Researcher: The target is a HigA2-like helix-turn-helix domain-containing protein from Glomeromycetes, possibly a single domain of it.

Target sequence: MEKVIKRMTRPGYRRINQGLLPNATTEEKLKYQLCQNISRHTRENNLAEKELGKKLGIDQVKVEYILFAHINKLILGELVAYVDNLHIPLEIKISSQDGRPETTPHRTH

Starting minibinder, 64 residues: PSEAEIKEALSIIERAIKLAEEDNLPEEIRKRIKRGYEIIKEGHTQPLYFILDQVEEMLEAYAQ

Co-folded model of the target and the binder:
């Protein structure tokens, strides 16, 4: 396994988490990131797929969609709810242009 | 993703499957790695980088 780790450190490989969906919408990027968080959480806590499904109250088909980021089969709101259920830390930053975060809920006025 | 990125990803994951079997990783982990490979091989390449990230993390958890 060290061989795989050494290969993972090669310059070409490090682009894997960069731009995972070229020209993806903001919604698609958010779904993807939430799936990353849930998947990482499940591995770090040694949750089996069936345990995750039981914990979230979802079937194994939905679990697979989450764990492999089938974002076209997922709703952004349900992913947010799953993250809350798992108590995964989540920060949403809304930038005006230059990446400066603002915590304004979208109040249209 | 490019054809070159897809080929490289499949090669990496094939290697990961073999290593996971040789080192007797938990069955859940081996199944996850194999499923990731199958998804990409079936042409569902949209989650390619996600799957590579998952495979890397799983192998690192058991690296010696």
């Amino acid at each position: 396994m060290e061989k795989v780790i050494k290969r993972m450190t090669r310059p070409g490989y490090r682009r894997i988490n960069q731009g995972l969906l070229p020209n993806a919408t903001t919604e698609e990027k958010l779904k993807y990131q939430l799936c990353q968080n849930i998947s990482r959480h499940t591995r770090e806590n040694n949750l089996a797929e069936k345990e995750l499904g039981k914990k979230l109250g979802i079937d194994q088909v939905k679990v697979e969609y989450i764990l492999f980021a089938h974002i076209n089969k997922l709703i952004l709101g349900e992913l947010v709810a799953y993250v809350d259920n798992l108590h995964i830390p989540l920060e949403i930053k809304i930038s005006s242009q230059d990446g400066r975060p603002e915590t304004t809920p979208h109040r249209t006025h | 993703p490019s054809e070159a990125e897809i080929k490289e990803a499949l090669s990496i994951i094939e290697r990961a499957i073999k290593l996971a079997e040789e080192d007797n990783l938990p069955e859940e982990i081996r199944k996850r790695i194999k499923r990731g490979y199958e998804i990409i091989k079936e042409g569902h390449t949209q989650p390619l980088y996600f799957i590579l990230d998952q495979v890397e993390e799983m192998l690192e958890a058991y690296a010696q």

How does this design sit?

Modeller: The structures and binding effects are all predictions rather than measurements, and may be mistaken. On the binder's third helix, F50 lies among target Y32, C35, Q36, L67, F68 and A69, while E57 forms salt bridges with target R40 and R43. The second helix covers target F68, and the first lies along the target's N-terminal stretch, including M1, V4 and M8.

Researcher: What does H44N do, in the loop before the binder's third helix?

Modeller: It makes binding more likely, by the model, and is carried forward. Histidine has no stable target contact, whereas asparagine grazes target H70. A smaller polar side chain may fit better here, though the contacts hardly explain the gain, since binder R32 also loses its salt bridge to target E49.

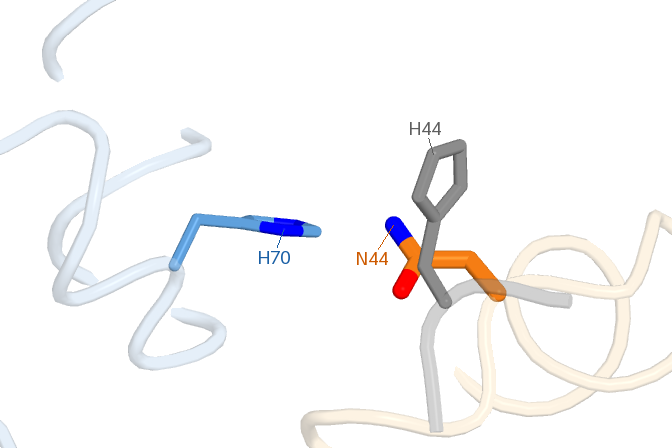
H44N beside target H70, with the old side chain gray, the new one orange and the target blue. Here and below, any dashes link polar atoms that lie close in one sampled model; the discussion ignores those that don't recur across predictions.

Researcher: And E57Y, in the third helix?

Modeller: The model rates this candidate less likely to bind than the best design so far, so E57 stays. Tyrosine rests against target R43 but gives up the salt bridges to R40 and R43. Those arginines probably prefer a negative partner.

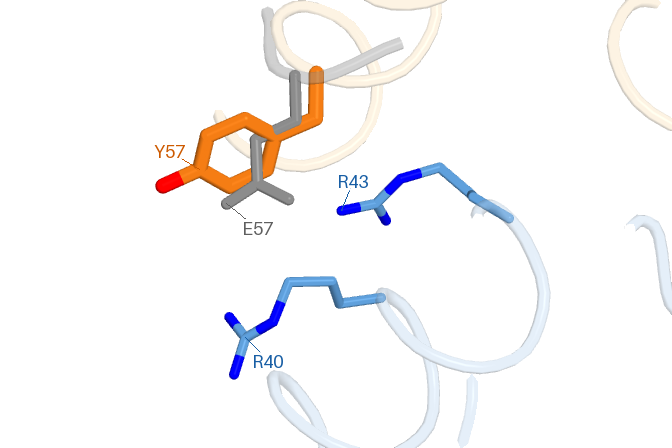
E57Y with target R40 and R43.

Researcher: What about E8Q in the first helix, with Q64M at the C-terminus?

Modeller: Binding is predicted to be more likely, and both substitutions are kept. Glutamine only brushes target R10, where glutamate makes a salt bridge, and position 64 has no lasting target contact either way. The contacts don't explain the improvement, and neither substitution can be credited alone.

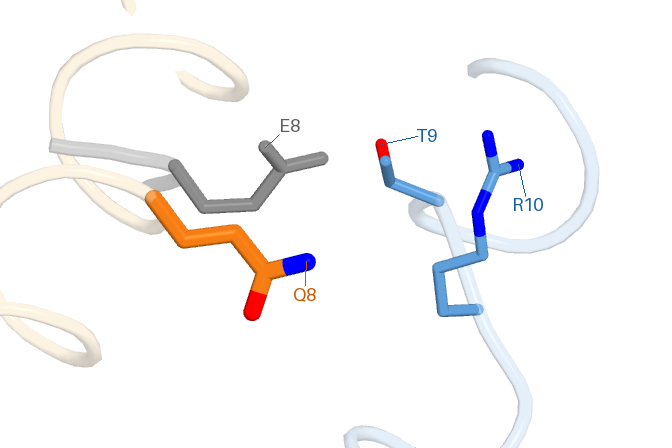
E8Q with target T9 and R10.

Researcher: How do F50K and E56Q fare, both in the third helix?

Modeller: The candidate is far less likely to bind, by the model, and is dropped. It cannot be placed reliably, so its contacts are unknown. Putting a charge in F50's largely nonpolar site is a plausible cause, but E56, which lies against target M8, changes too.

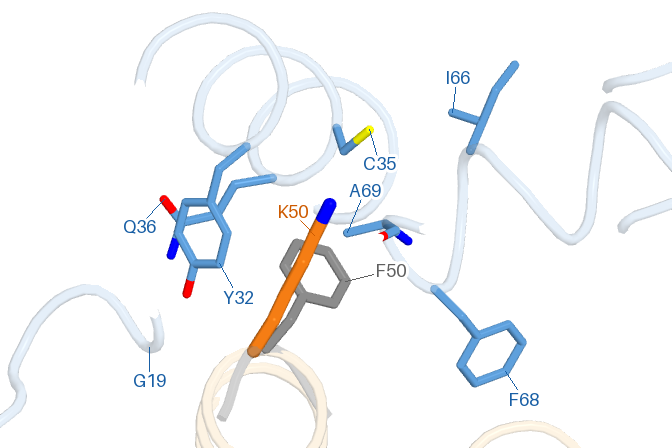
F50K laid onto the earlier design's pose, with target residues including Y32, C35 and F68.

Researcher: What happens with R15M in the first helix and E56I in the third?

Modeller: Predicted binding becomes much less likely, so neither is kept. Methionine reaches target V4 and M8, where arginine has no steady partner, and position 56 shifts from target M8 to T9 and Y13. Meanwhile binder R32 loses its hydrogen bond to target T42 and its packing against L67. The new nonpolar contacts may come at the expense of the fit elsewhere.

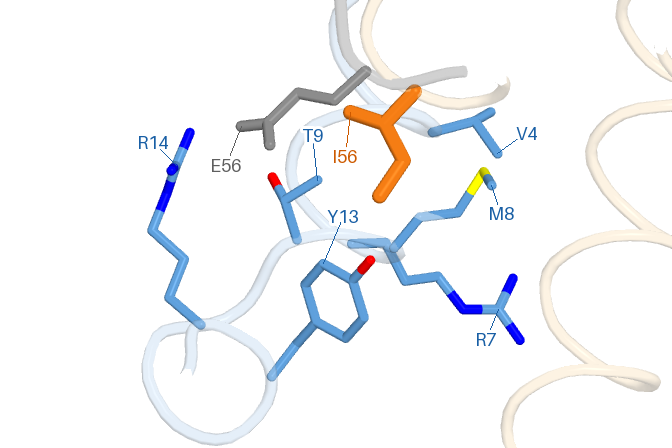
E56I with target residues including M8, T9 and Y13.

Researcher: And F50H alone?

Modeller: It is far less likely to bind, according to the model, and F50 stays. No dependable pose emerges. Histidine keeps an aromatic ring but is smaller and more polar, which suggests that the site around target Y32 and F68 needs more nonpolar surface.

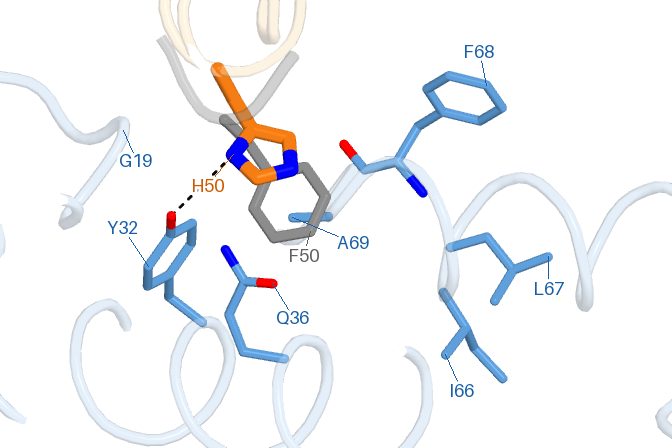
F50H with target residues including Y32, Q36 and F68.

Researcher: What does E28L do, in the second helix?

Modeller: The model finds it more likely to bind, making this the best design so far. Glutamate touches target A48 but sits near the like-charged E49. Leucine instead nestles against target R43, N46 and L47, and binder Q54 gains a hydrogen bond to R43. Removing repulsion and adding packing probably both help.

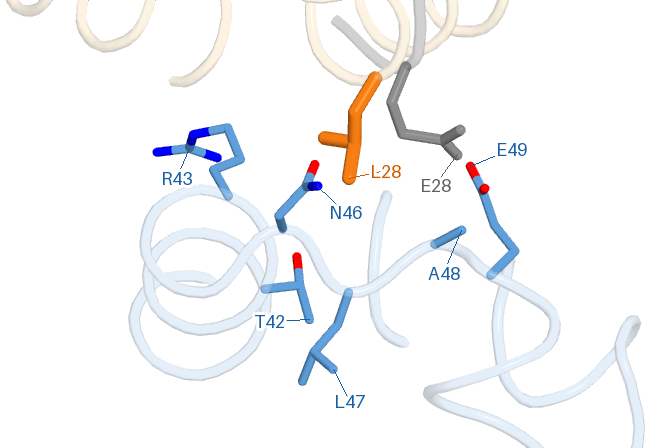
E28L with target residues including R43, N46, L47 and E49.

Researcher: How about Y62D, late in the third helix?

Modeller: Binding is less likely in the prediction, so tyrosine remains. It lightly touches target M1, while aspartate holds no contact. Despite gains elsewhere, binder L19 and D23 also lose M1, so the charge may unsettle packing around the target's N-terminus.

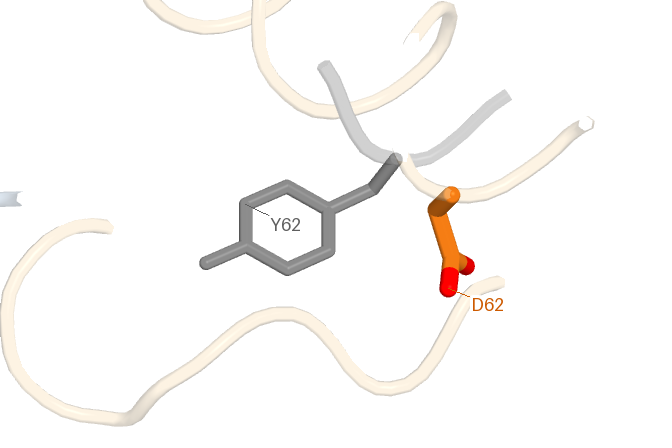
Y62D, with no target residue close enough to be drawn.

Researcher: And I51V with D53G, in that same helix?

Modeller: The pair leaves the design less likely to bind, by the model, and is set aside. The shorter valine retains little of isoleucine's contact with target F68. Glycine loses aspartate's hydrogen bond to target Y32 and only skims target Y13 and R15; it also tends to destabilize helices. Either substitution could be responsible.

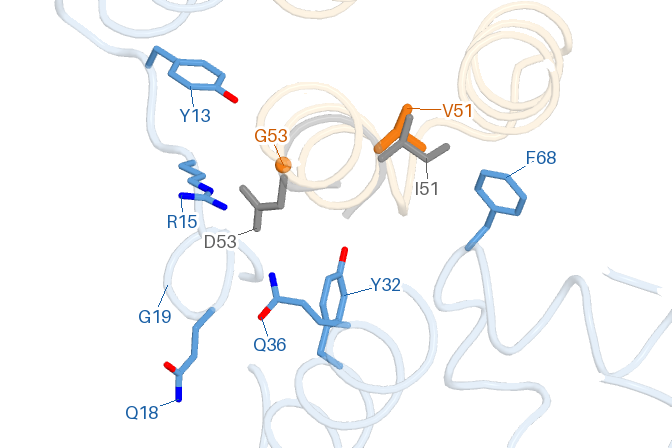
D53G and I51V with target residues including Y13, R15, Y32 and F68.

Researcher: What comes of I29E and I39Q, in the second helix?

Modeller: They make binding far less likely in the model, and both isoleucines stay. I29 lies against target R43 and I39 against F68, whereas the candidate has no trustworthy pose. Polar replacements presumably spoil that packing, though their effects can't be separated.

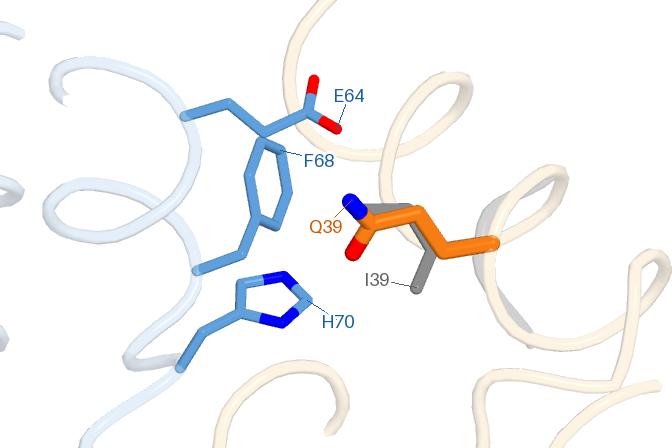
I39Q laid onto the earlier design's pose, with target E64, F68 and H70.

Researcher: What about R15F and D53F, in the binder's first and third helices?

Modeller: This candidate is predicted to be less likely to bind and isn't kept. Position 15 trades packing against target I5 for a glancing touch on K3. Position 53 meets target G19 and Q36 but loses the hydrogen bond to Y32. Glycine loses that bond too, hinting that it matters, although neither candidate isolates it.

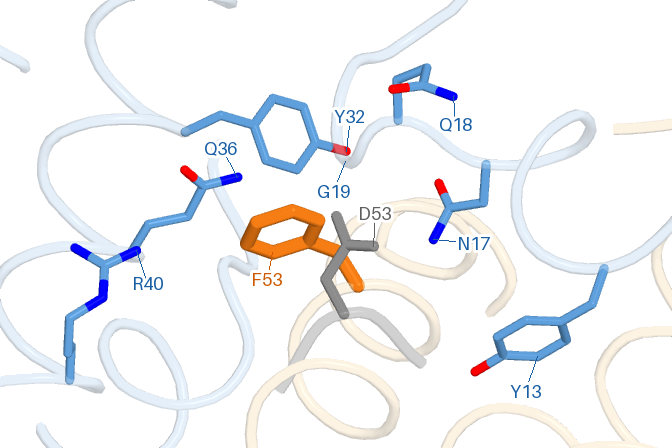
D53F with target residues including G19, Y32 and Q36.

Researcher: And A16E, in the first helix?

Modeller: By the model, it is much less likely to bind, so alanine stays. Alanine just reaches target I5; glutamate finds no stable partner, and binder L19 and D23 lose target M1. There may be little room here for a long, charged side chain.

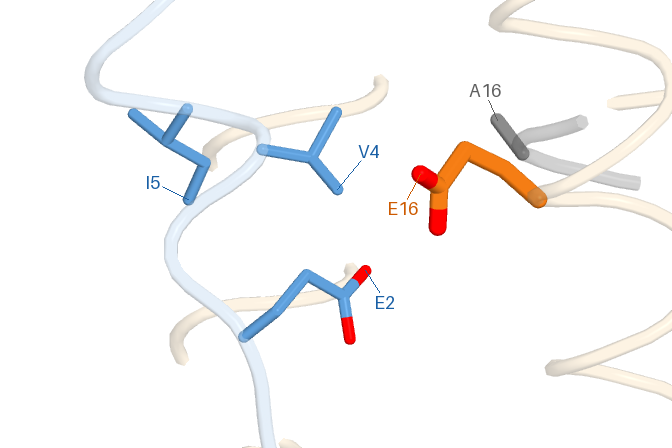
A16E with target E2, V4 and I5.

Researcher: How does E60H do, in the third helix?

Modeller: It is about as likely to bind, by the model, and isn't adopted. Glutamate contacts target V4 and forms a salt bridge with R7, while histidine merely brushes E2. That salt bridge therefore seems dispensable.

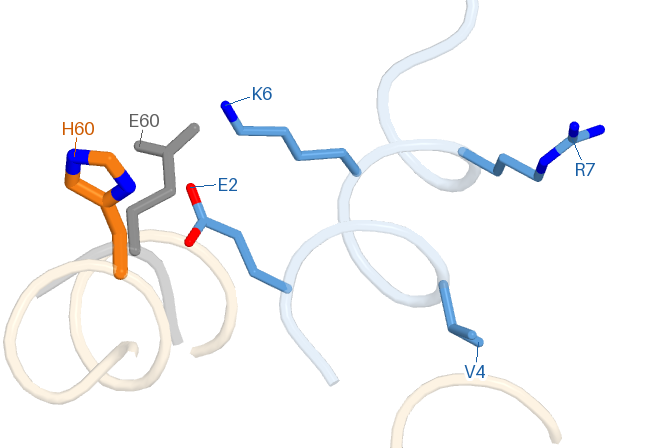
E60H with target E2, V4, K6 and R7.

Researcher: What about R35E in the second helix, with Q54L in the third?

Modeller: Binding comes out far less likely in the prediction, and both are discarded. R35 pairs with target E64 and leans on F68, while Q54 hydrogen-bonds to target S39 and R43. The candidate can't be placed with confidence, but glutamate could repel E64, and leucine's side chain cannot make those hydrogen bonds.

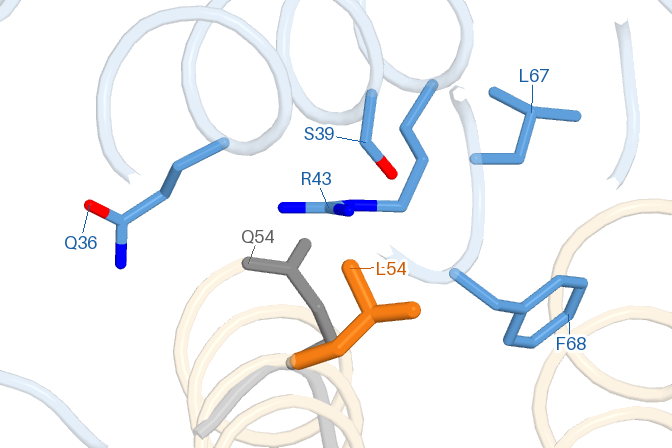
Q54L laid onto the earlier design's pose, with target residues including S39 and R43.

Researcher: And L25V, in the loop after the first helix?

Modeller: The model makes it less likely to bind, so leucine remains. Both side chains graze target M1, which explains little. The effect may be indirect, as hydrogen bonds disappear between binder N44 and target H70, and between binder Q54 and target R43.

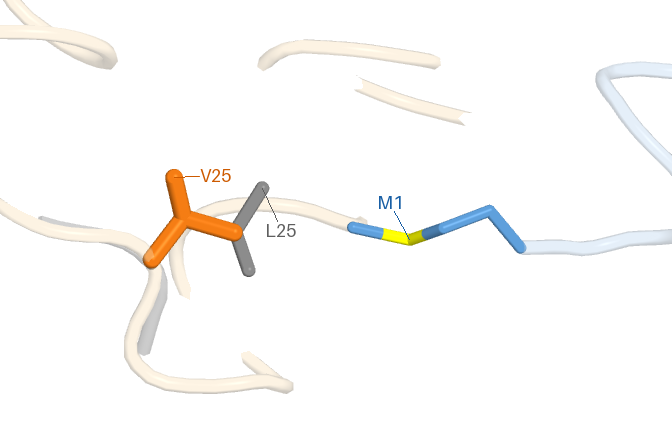
L25V with target M1.

Researcher: What does F50L do in the third helix?

Modeller: That candidate is far less likely to bind, by the model, and is dropped. Leucine keeps target Y32 and A69 and adds L20 and I71, but loses C35, Q36 and F68. The hydrogen bonds to target H70 and R43 go as well. Together with histidine's result, this suggests that the site needs both phenylalanine's shape and its nonpolar character.

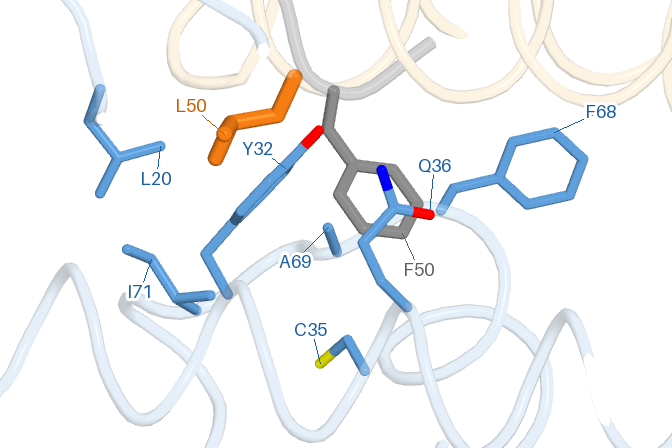
F50L with target residues including L20, Y32, F68 and I71.

Researcher: How about D23N, in the first helix?

Modeller: The predicted likelihood of binding is essentially unchanged, and D23 stays. Both side chains rest against target M1, so the charge appears unimportant.

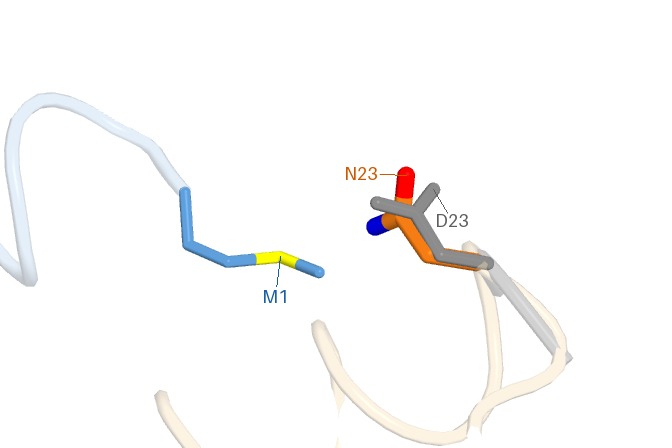
D23N with target M1.

Researcher: And A20D, in the same helix?

Modeller: Binding is less likely, by the model, so alanine is retained. Its faint contact with target M1 disappears with aspartate, while binder D23 loses M1 and binder R32 loses target F68. A charge probably sits poorly beside that nonpolar methionine.

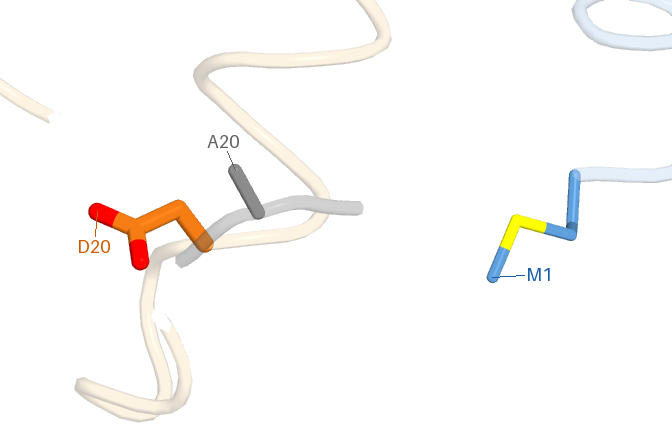
A20D with target M1.

Researcher: Which design is best overall?

Modeller: The one carrying E8Q, E28L, H44N and Q64M. By the model, it is far more likely to bind than the starting design, and its interface is confidently predicted.

Final sequence: PSEAEIKQALSIIERAIKLAEEDNLPELIRKRIKRGYEIIKEGNTQPLYFILDQVEEMLEAYAM

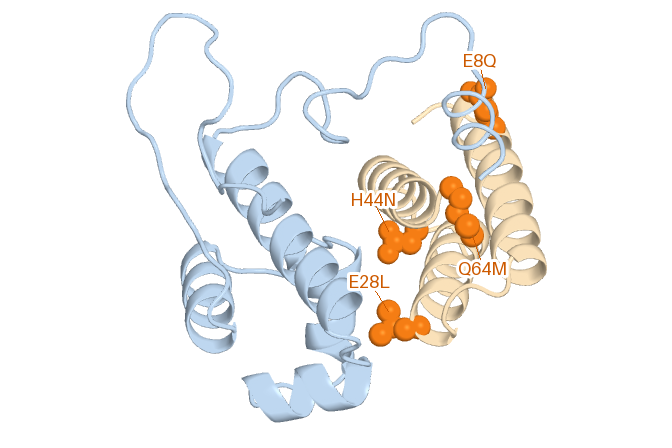
The final complex, with the target pale blue, the binder pale orange and the side chains changed by E8Q, E28L, H44N and Q64M as orange spheres.

Researcher: So what does this target want from a binder?

Modeller: Most clearly, the predictions favor phenylalanine at binder position 50, against target Y32, C35, Q36, F68 and A69. They also favor leucine at 28 against target R43, N46 and L47, an acid at 57 facing target R40 and R43, and asparagine at 44 beside target H70.

Less certainly, because these were changed in pairs, they favor keeping binder I29, I39 and I51 for nonpolar packing, R35 opposite target E64, E56 near target R7 and M8, and the binder's hydrogen-bonding D53 and Q54. Binder positions 23 and 60 appear more tolerant.

The predictions argue against an acid at binder position 28 near target E49, acids at 16, 20 or 62 near the target's N-terminus, shortening L25, and replacing F50 with something merely aromatic or merely nonpolar.